User: The target is an Acidobacteriota protein containing a peptidase C-terminal archaeal/bacterial domain, and the binder is a nanobody.

Target sequence: MRVRFLLSVLVSALAIGCSQSSTDTSSTTTSTTAPTGNPTTENFTGTVAVGGSDVHSFTVVLSGGQLNVILTAAGPPPTIQMGLGIGSYSGTTCTLFSNGSLTTPAGSIAQLTGTANAGTYCVQVSDVGNQTAPVNYAVTVTHF

Starting nanobody: EVQLVESGGGLVQAGGSLRLSCVASGINISGRFLAWYRQPPGNERDWVATIIDDLTGYADSVKGRFTVSRDNAKNTLYLQMNSLEPEDTATYYCWDYEYDIWGQGTLVTVSS

Here is the predicted structure of the unmutated complex.
Amino acid sequence: MRVRFLLSVLVSALAIGCSQSSTDTSSTTTSTTAPTGNPTTENFTGTVAVGGSDVHSFTVVLSGGQLNVILTAAGPPPTIQMGLGIGSYSGTTCTLFSNGSLTTPAGSIAQLTGTANAGTYCVQVSDVGNQTAPVNYAVTVTHF
Amino acid sequence: EVQLVESGGGLVQAGGSLRLSCVASGINISGRFLAWYRQPPGNERDWVATIIDDLTGYADSVKGRFTVSRDNAKNTLYLQMNSLEPEDTATYYCWDYEYDIWGQGTLVTVSS
Repeated sequence: MRVRFLLSVLVSALAIGCSQSSTDTSSTTTSTTAPTGNPTTENFTGTVAVGGSDVHSFTVVLSGGQLNVILTAAGPPPTIQMGLGIGSYSGTTCTLFSNGSLTTPAGSIAQLTGTANAGTYCVQVSDVGNQTAPVNYAVTVTHF
Repeated sequence: EVQLVESGGGLVQAGGSLRLSCVASGINISGRFLAWYRQPPGNERDWVATIIDDLTGYADSVKGRFTVSRDNAKNTLYLQMNSLEPEDTATYYCWDYEYDIWGQGTLVTVSS
């Protein structure tokens, strides 16, 4: 199961960064051009208490690149389904995007994918009402 | 092929300590999601402890008494069990999350 998210972050960053006109000067229509350089891979681990959630922030430096979020491990039990979400991070608050969350088991293929502008984001892992004990998890985020 | 082999079980008196080992082959345990489970006689397999990277988690019944750790150089997962109680009597298994593979188990008997 995969969820794509595109909207709110992209608009905000483009509005500020587009003081130059949207002319065809090196991809100013821009959503078609991947950032240059190597993507960043970040690995997060943590524990979700029963009825709780856990949050990590990360920074996207280059706009217009692919963002992937992969819940790579979660348990006990190893088959547990978790809430996985992505959102904007401001102060100490993670605000999930409206189409940026799902319920999923861990897997090897990103469950959340999309294009991201430069900015500060959060990933959240949460109990969806099925935990009977604390859950350890791992999340991989790739971004620019 | 990937194998996990437990050892270190035995008979111990209540209040005693024991260290279990789980030697892995066919995988490098560094950073991996590994766990200890136990099966008391006549009962289902219960979760005991989990390690992923440097993060550990414990069942409430063993918290403060048991410690999970790994030695990457020896490719070995450990369970240090202190202040053992008769209810800790079980066959103890190590488990690898990625391959969903179990060891054959090592029996721990705690006498009162």

Where is the site?

Expert: It spans target strand residues T45 to T47, T72 to G75 and N136 to A138, plus loop residues P76 to P78, A106 and S108. Numbering is sequential along each chain, without an antibody scheme. Every structure and outcome here comes from computation, with no laboratory measurement behind it.

User: What do F33→S in CDR1 and T50→L in CDR2 do in the first round?

Expert: The pair is predicted to be deleterious and is dropped. Originally, F33 lies against target A73, A74, G75 and N136, while binder T50 meets N136. Serine removes the aromatic ring and leucine adds nonpolar bulk, but the variant cannot be placed reliably, so its contacts are unknown.

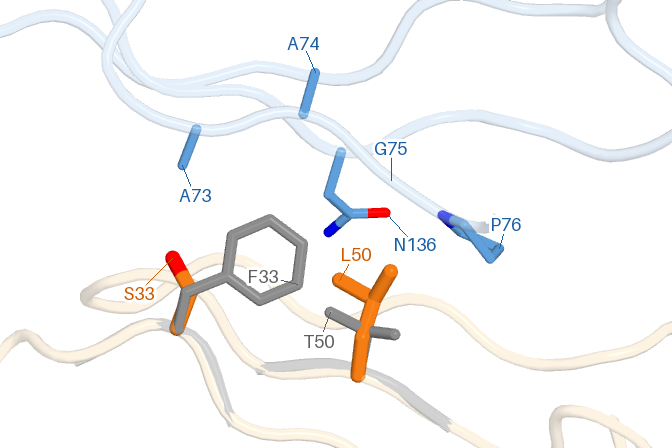
F33→S and T50→L are overlaid on the earlier pose near target A73 to P76 and N136, with old side chains gray, new ones orange and target residues blue. Only one of the repeated predictions is pictured each time, with dashes for its possible hydrogen bonds; the text counts only contacts that most of the models share.

User: What about T50→A with G57→Y, both in CDR2?

Expert: This ranks lower than the start. Alanine shortens a side chain resting on target N136, while tyrosine puts a large ring where glycine only grazes that residue. Crowding is possible, though the modelled placement is too uncertain to show it.

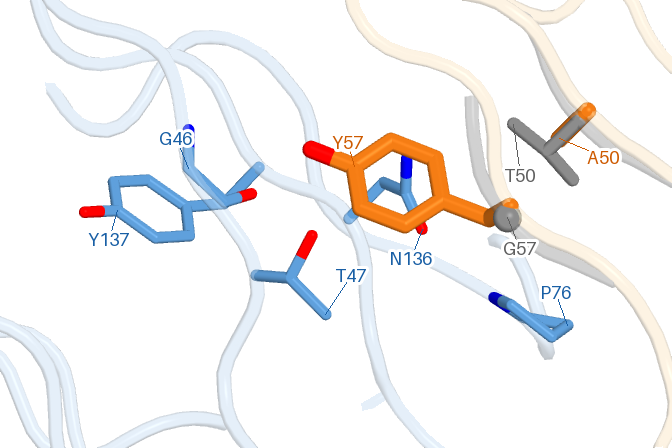
G57→Y and T50→A are overlaid on the earlier pose near target T47, P76 and N136.

User: And F33→L with G57→R?

Expert: These are expected to reduce affinity. Leucine stays hydrophobic but lacks the flat face that covers target A73 to G75, and arginine brings a long, charged chain to a position near target N136. No dependable complex emerges to separate their effects.

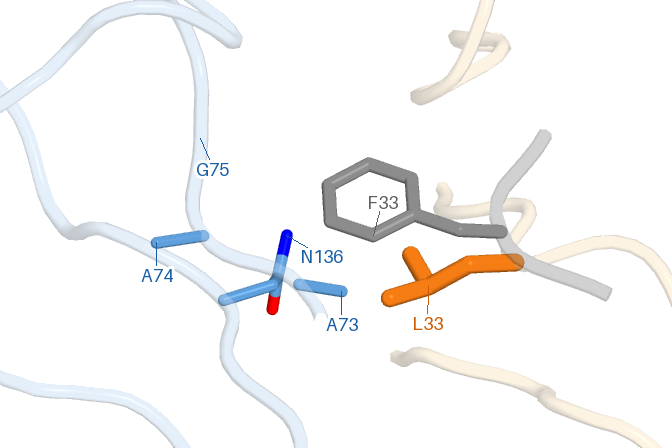
F33→L is shown with target A73, A74, G75 and N136.

User: How does F33→V fare with D53→S in CDR2?

Expert: The combination is computed to be unfavorable. Valine has less reach than the ring it replaces, and serine removes a charge at the edge of target T45. Lost coverage is a plausible cause, but the new geometry is unresolved.

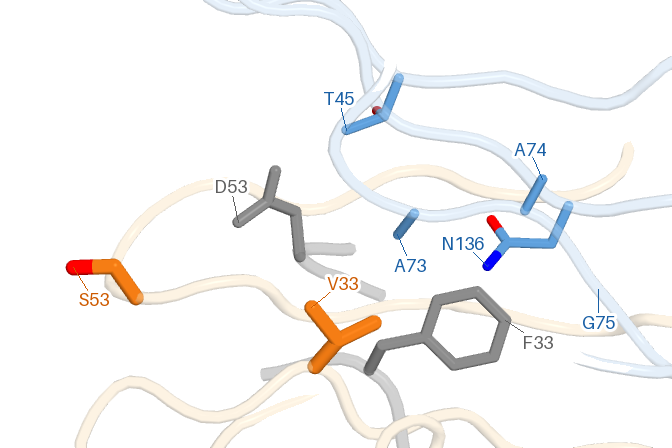
F33→V and D53→S appear with target T45, A73 to G75 and N136.

User: Suppose F33→S and T50→L come with D53→G?

Expert: The trio is predicted to be harmful, so the start remains the best design so far. Removing the aspartate that brushes target T45 does not rescue the other two substitutions, and the binder again has no trustworthy placement.

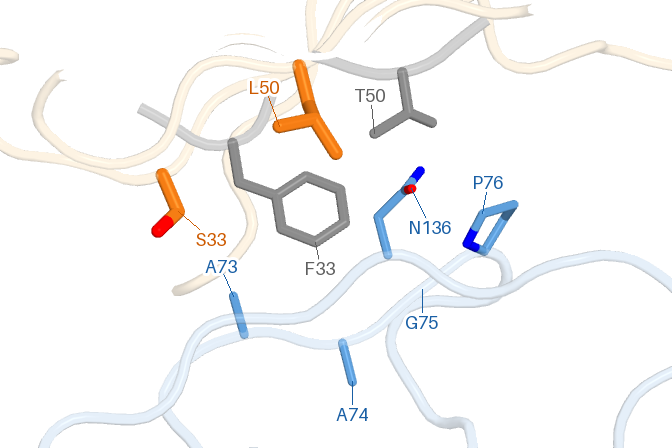
F33→S and T50→L appear with target A73 to P76 and N136.

User: What happens with D53→E and L55→M in CDR2?

Expert: They are predicted to be neutral and are not kept. Binder E53 has no lasting contact, and position 55 trades target T45 and G46 for N43. The binder shifts: its framework Y37 gains a hydrogen bond to target N136, while its W47 moves from target P76 to T47. Gains and losses may roughly cancel.

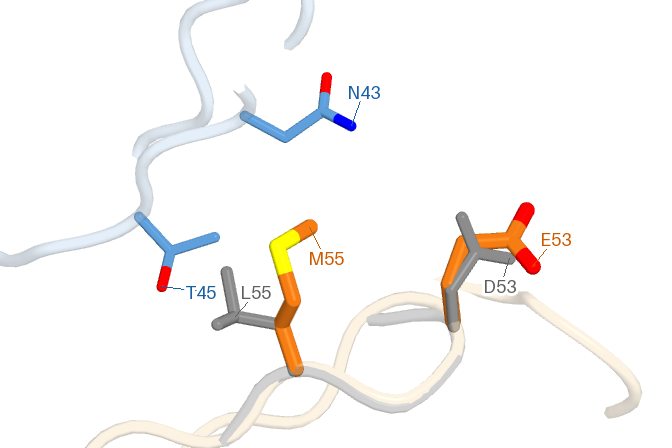
L55→M and D53→E appear near target N43 and T45, with the old binder overlaid on the new pose.

User: What about G31→T in CDR1, G57→S, and E98→S in CDR3?

Expert: This ranks far higher and becomes the best design so far. Serine 57 hydrogen-bonds to target N136, which glycine only skims; a small hydroxyl is a natural partner for an amide. Binder I52 also gains contact with N136, and binder Y97 with target A74. Positions 31 and 98 have no persistent contact before or after, so S57 is the likeliest contributor, although this round does not isolate it.

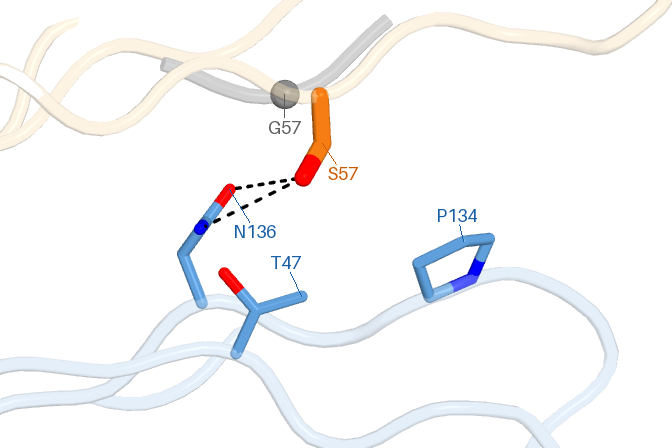
G57→S is shown with target T47, P134 and N136.

User: From there, what do T50→S, L55→T and the CDR3 substitution Y97→Q do?

Expert: They are expected to reduce affinity sharply. Binder Y97 lies against target A73, A74 and P78 and hydrogen-bonds to the backbone of the latter two. Binder L55 covers target T45 and G46, and T50 meets target N136. Each replacement sheds nonpolar surface, which may be why no convincing complex forms.

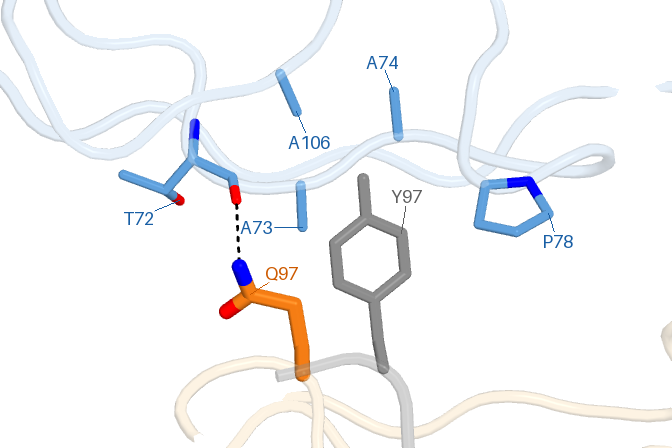
Y97→Q is shown with target T72 to A74, P78 and A106.

User: And D53→E, S57→R and, in CDR3, W95→F?

Expert: That set is computed to be strongly unfavorable. It alters binder D53 and S57, which hydrogen-bond to target T45 and N136 respectively, and shrinks the ring resting on target P78. Longer polar side chains may not fit those bonds, but the variant's contacts cannot be read reliably.

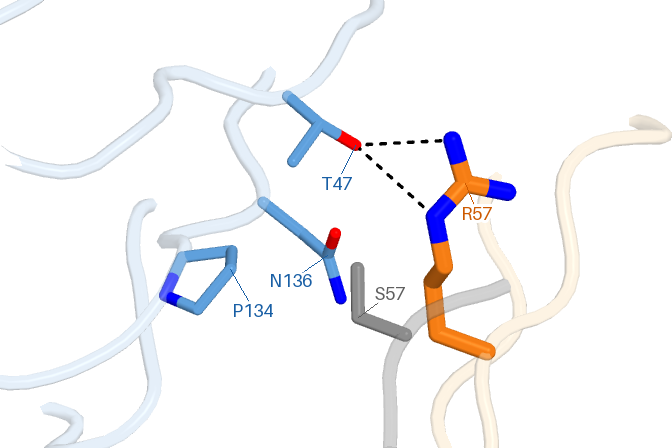
S57→R is shown with target T47, P134 and N136.

User: What do F33→S and T50→L do on this background?

Expert: Here they are predicted to be beneficial, and both carry forward. Serine 33 only brushes target A73 and A138, while position 50 leaves target N136 for G75, P76 and P78, a nonpolar patch suited to leucine. The binder shifts, bringing its W47 onto target P78 and its I52 onto target A73 and A74, while I52 and L55 leave target T45.

The same pair ranks lower in the first round, so its effect depends on the three substitutions adopted since. Perhaps S57 holds target N136 and frees position 50 for another role.

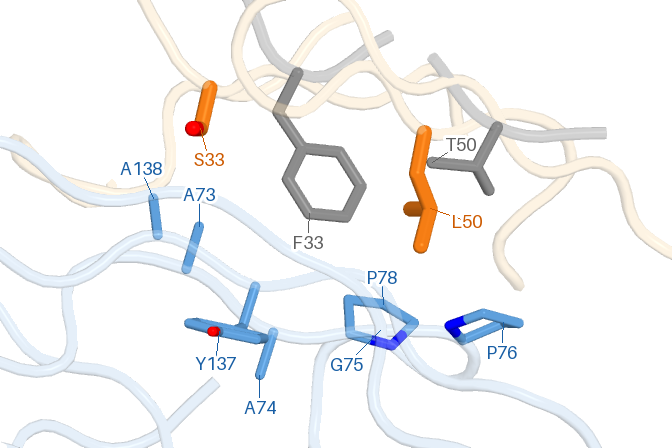
F33→S and T50→L appear with target A73 to P76, P78 and A138.

User: How about I52→R with S57→D, both in CDR2?

Expert: This ranks far below the best design so far. Binder I52 bridges target A73 and A74 and the N136 to A138 strand, while binder S57 bonds to N136. Charged groups probably suit this uncharged surface poorly, though no firm placement confirms that.

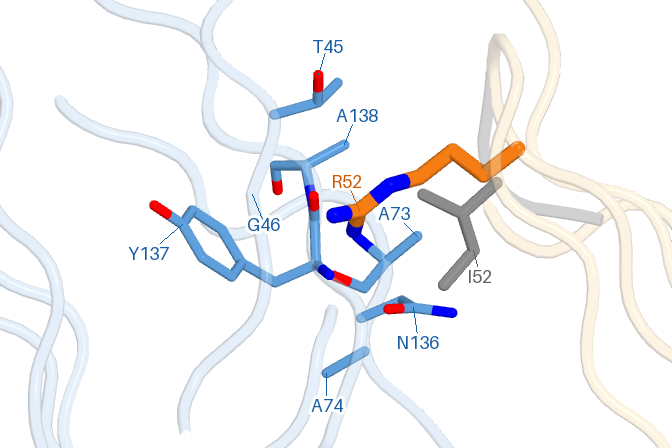
I52→R is overlaid on the earlier pose near target A73, A74 and N136 to A138.

User: What follows from L50→W, I52→M and W95→L?

Expert: A large loss of affinity is predicted, with the arrangement left uncertain. Tryptophan is much bulkier than the leucine against the target prolines, methionine lacks the branching of the isoleucine on the strands, and leucine shortens a residue just reaching target P78. All remain hydrophobic, suggesting that shape matters too.

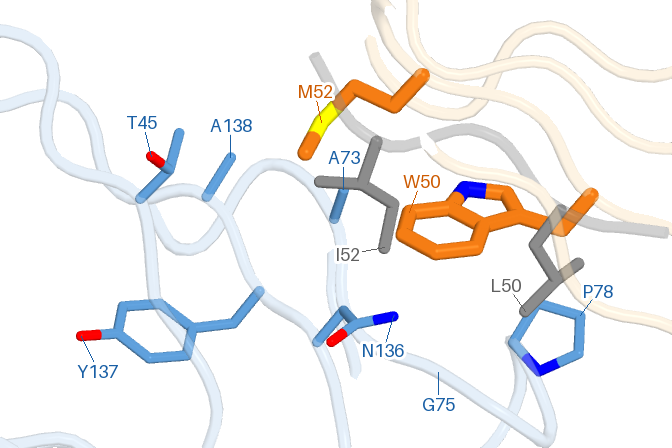
I52→M and L50→W appear with target A73, G75, P78 and N136 to A138.

User: And L50→M with Y97→N?

Expert: Together they are predicted to be very harmful. Methionine keeps target G75 and P78 but exchanges P76 for A74. Asparagine bonds to the backbone of target T72 instead of A74 and gives up the ring's contacts with A73, P78 and A106. Binder S57 also loses its bond to target N136, so the damage may be spread across the interface.

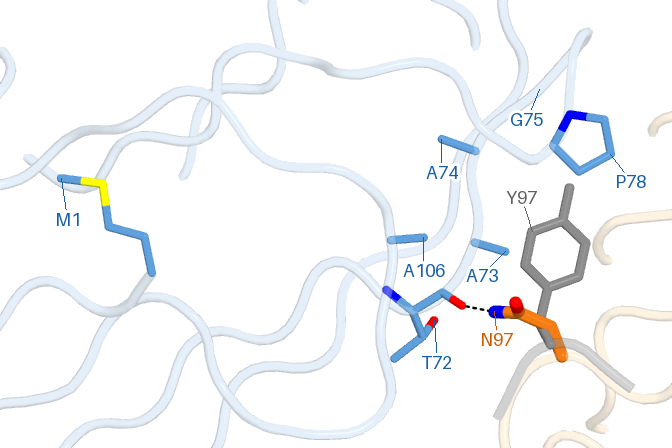
Y97→N is shown with target T72 to G75, P78 and A106.

User: What about S57→G with D100→E in CDR3?

Expert: The result is computed to be highly unfavorable. Glycine cannot make serine's side-chain bond to target N136 and only skims target P76. Glutamate just reaches target S108, where aspartate has no stable contact. The missing hydroxyl seems the likelier cause, though E100 may contribute.

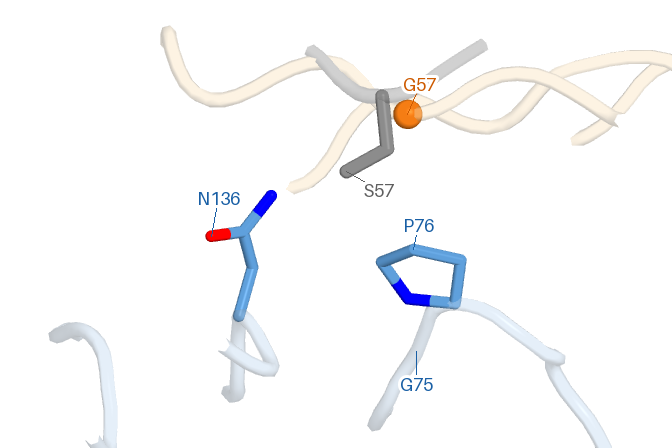
S57→G is shown with target G75, P76 and N136.

User: How do Y97→W and D100→Q compare?

Expert: They rank much lower. Tryptophan keeps target A73 and P78 and adds T72, but loses A106 and the backbone bond to A74. Binder L50 also loses target P76, and I52 loses target A74. Glutamine's new contact with target S108 does not compensate. Tyrosine's size and hydroxyl may both matter.

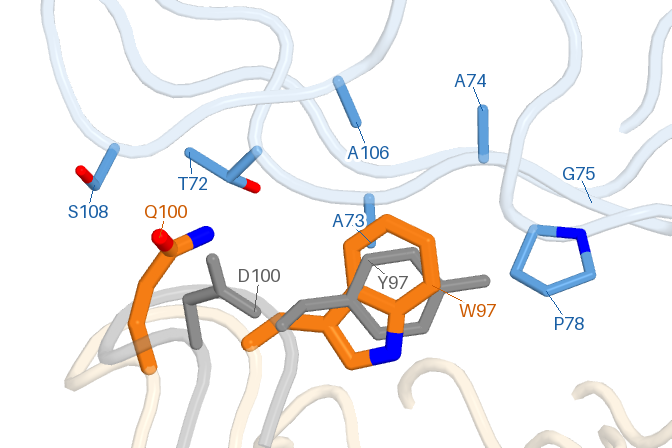
Y97→W and D100→Q appear with target T72 to G75, P78, A106 and S108.

User: What if L50→T and S57→G restore those starting residues?

Expert: That is predicted to be severely deleterious. Threonine retains only a glancing contact with target P78 from leucine's patch, and glycine loses the bond to target N136, merely brushing P76. The hold on both loop and strand appears to loosen.

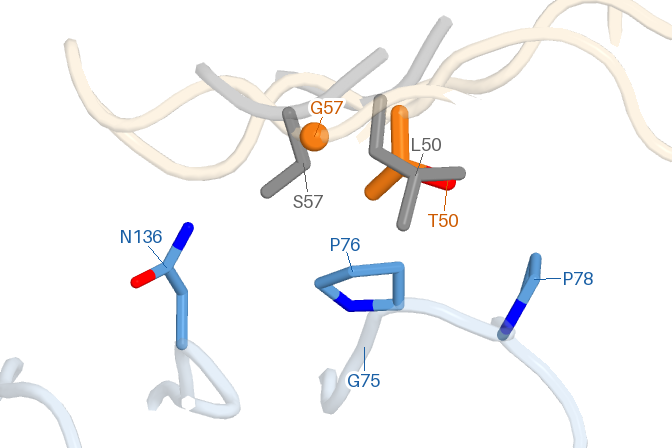
L50→T and S57→G appear with target G75, P76, P78 and N136.

User: And T31→G with D53→G?

Expert: These are expected to enhance affinity, and both are kept. Position 31 has no sustained contact either way, and glycine 53 touches target T45 less than aspartate does. The contacts do not explain the gain.

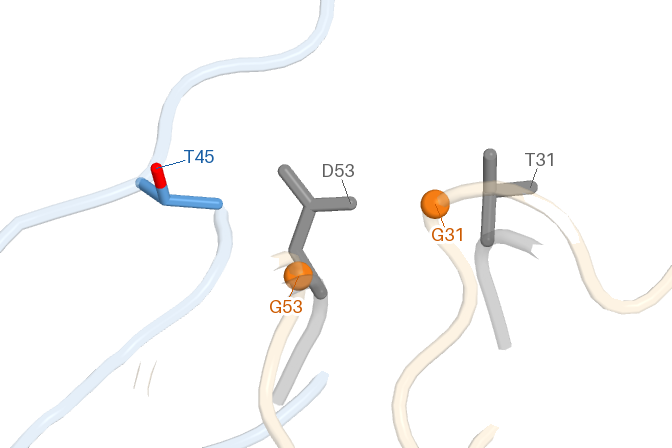
D53→G and T31→G are shown with target T45.

User: Which design is best overall?

Expert: The one from that round, which ranks far above the start and has a confidently predicted interface. It carries F33→S, T50→L, D53→G, G57→S and E98→S.

Final nanobody: EVQLVESGGGLVQAGGSLRLSCVASGINISGRSLAWYRQPPGNERDWVALIIGDLTSYADSVKGRFTVSRDNAKNTLYLQMNSLEPEDTATYYCWDYSYDIWGQGTLVTVSS

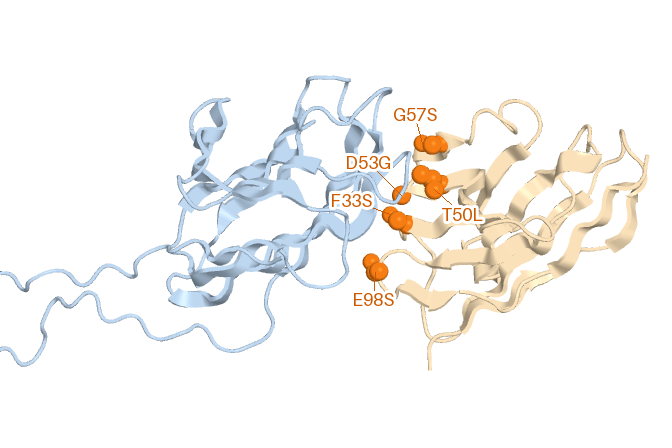
The final complex shows the target in pale blue and the binder in pale orange, with side chains that differ from the start as orange spheres.

User: What does this target want from a binder?

Expert: The predictions favor closely fitted nonpolar side chains supported by hydrogen bonds. Binder W47 and L50 cover target P76 and P78, binder I52 spans the strands around target A73 and A138, and binder L55 meets target G46 and N136. Serine suits position 57, bonding to target N136, and tyrosine suits 97, lying against target A73 and P78 while bonding to the A74 backbone.

They disfavor combinations with charge at 52 or 57, bulk at 57, tryptophan at 50, or a replacement for Y97, although none of these is tested alone. Serine at 33 with leucine at 50 is favored only in the background that includes S57, so those positions are best judged together.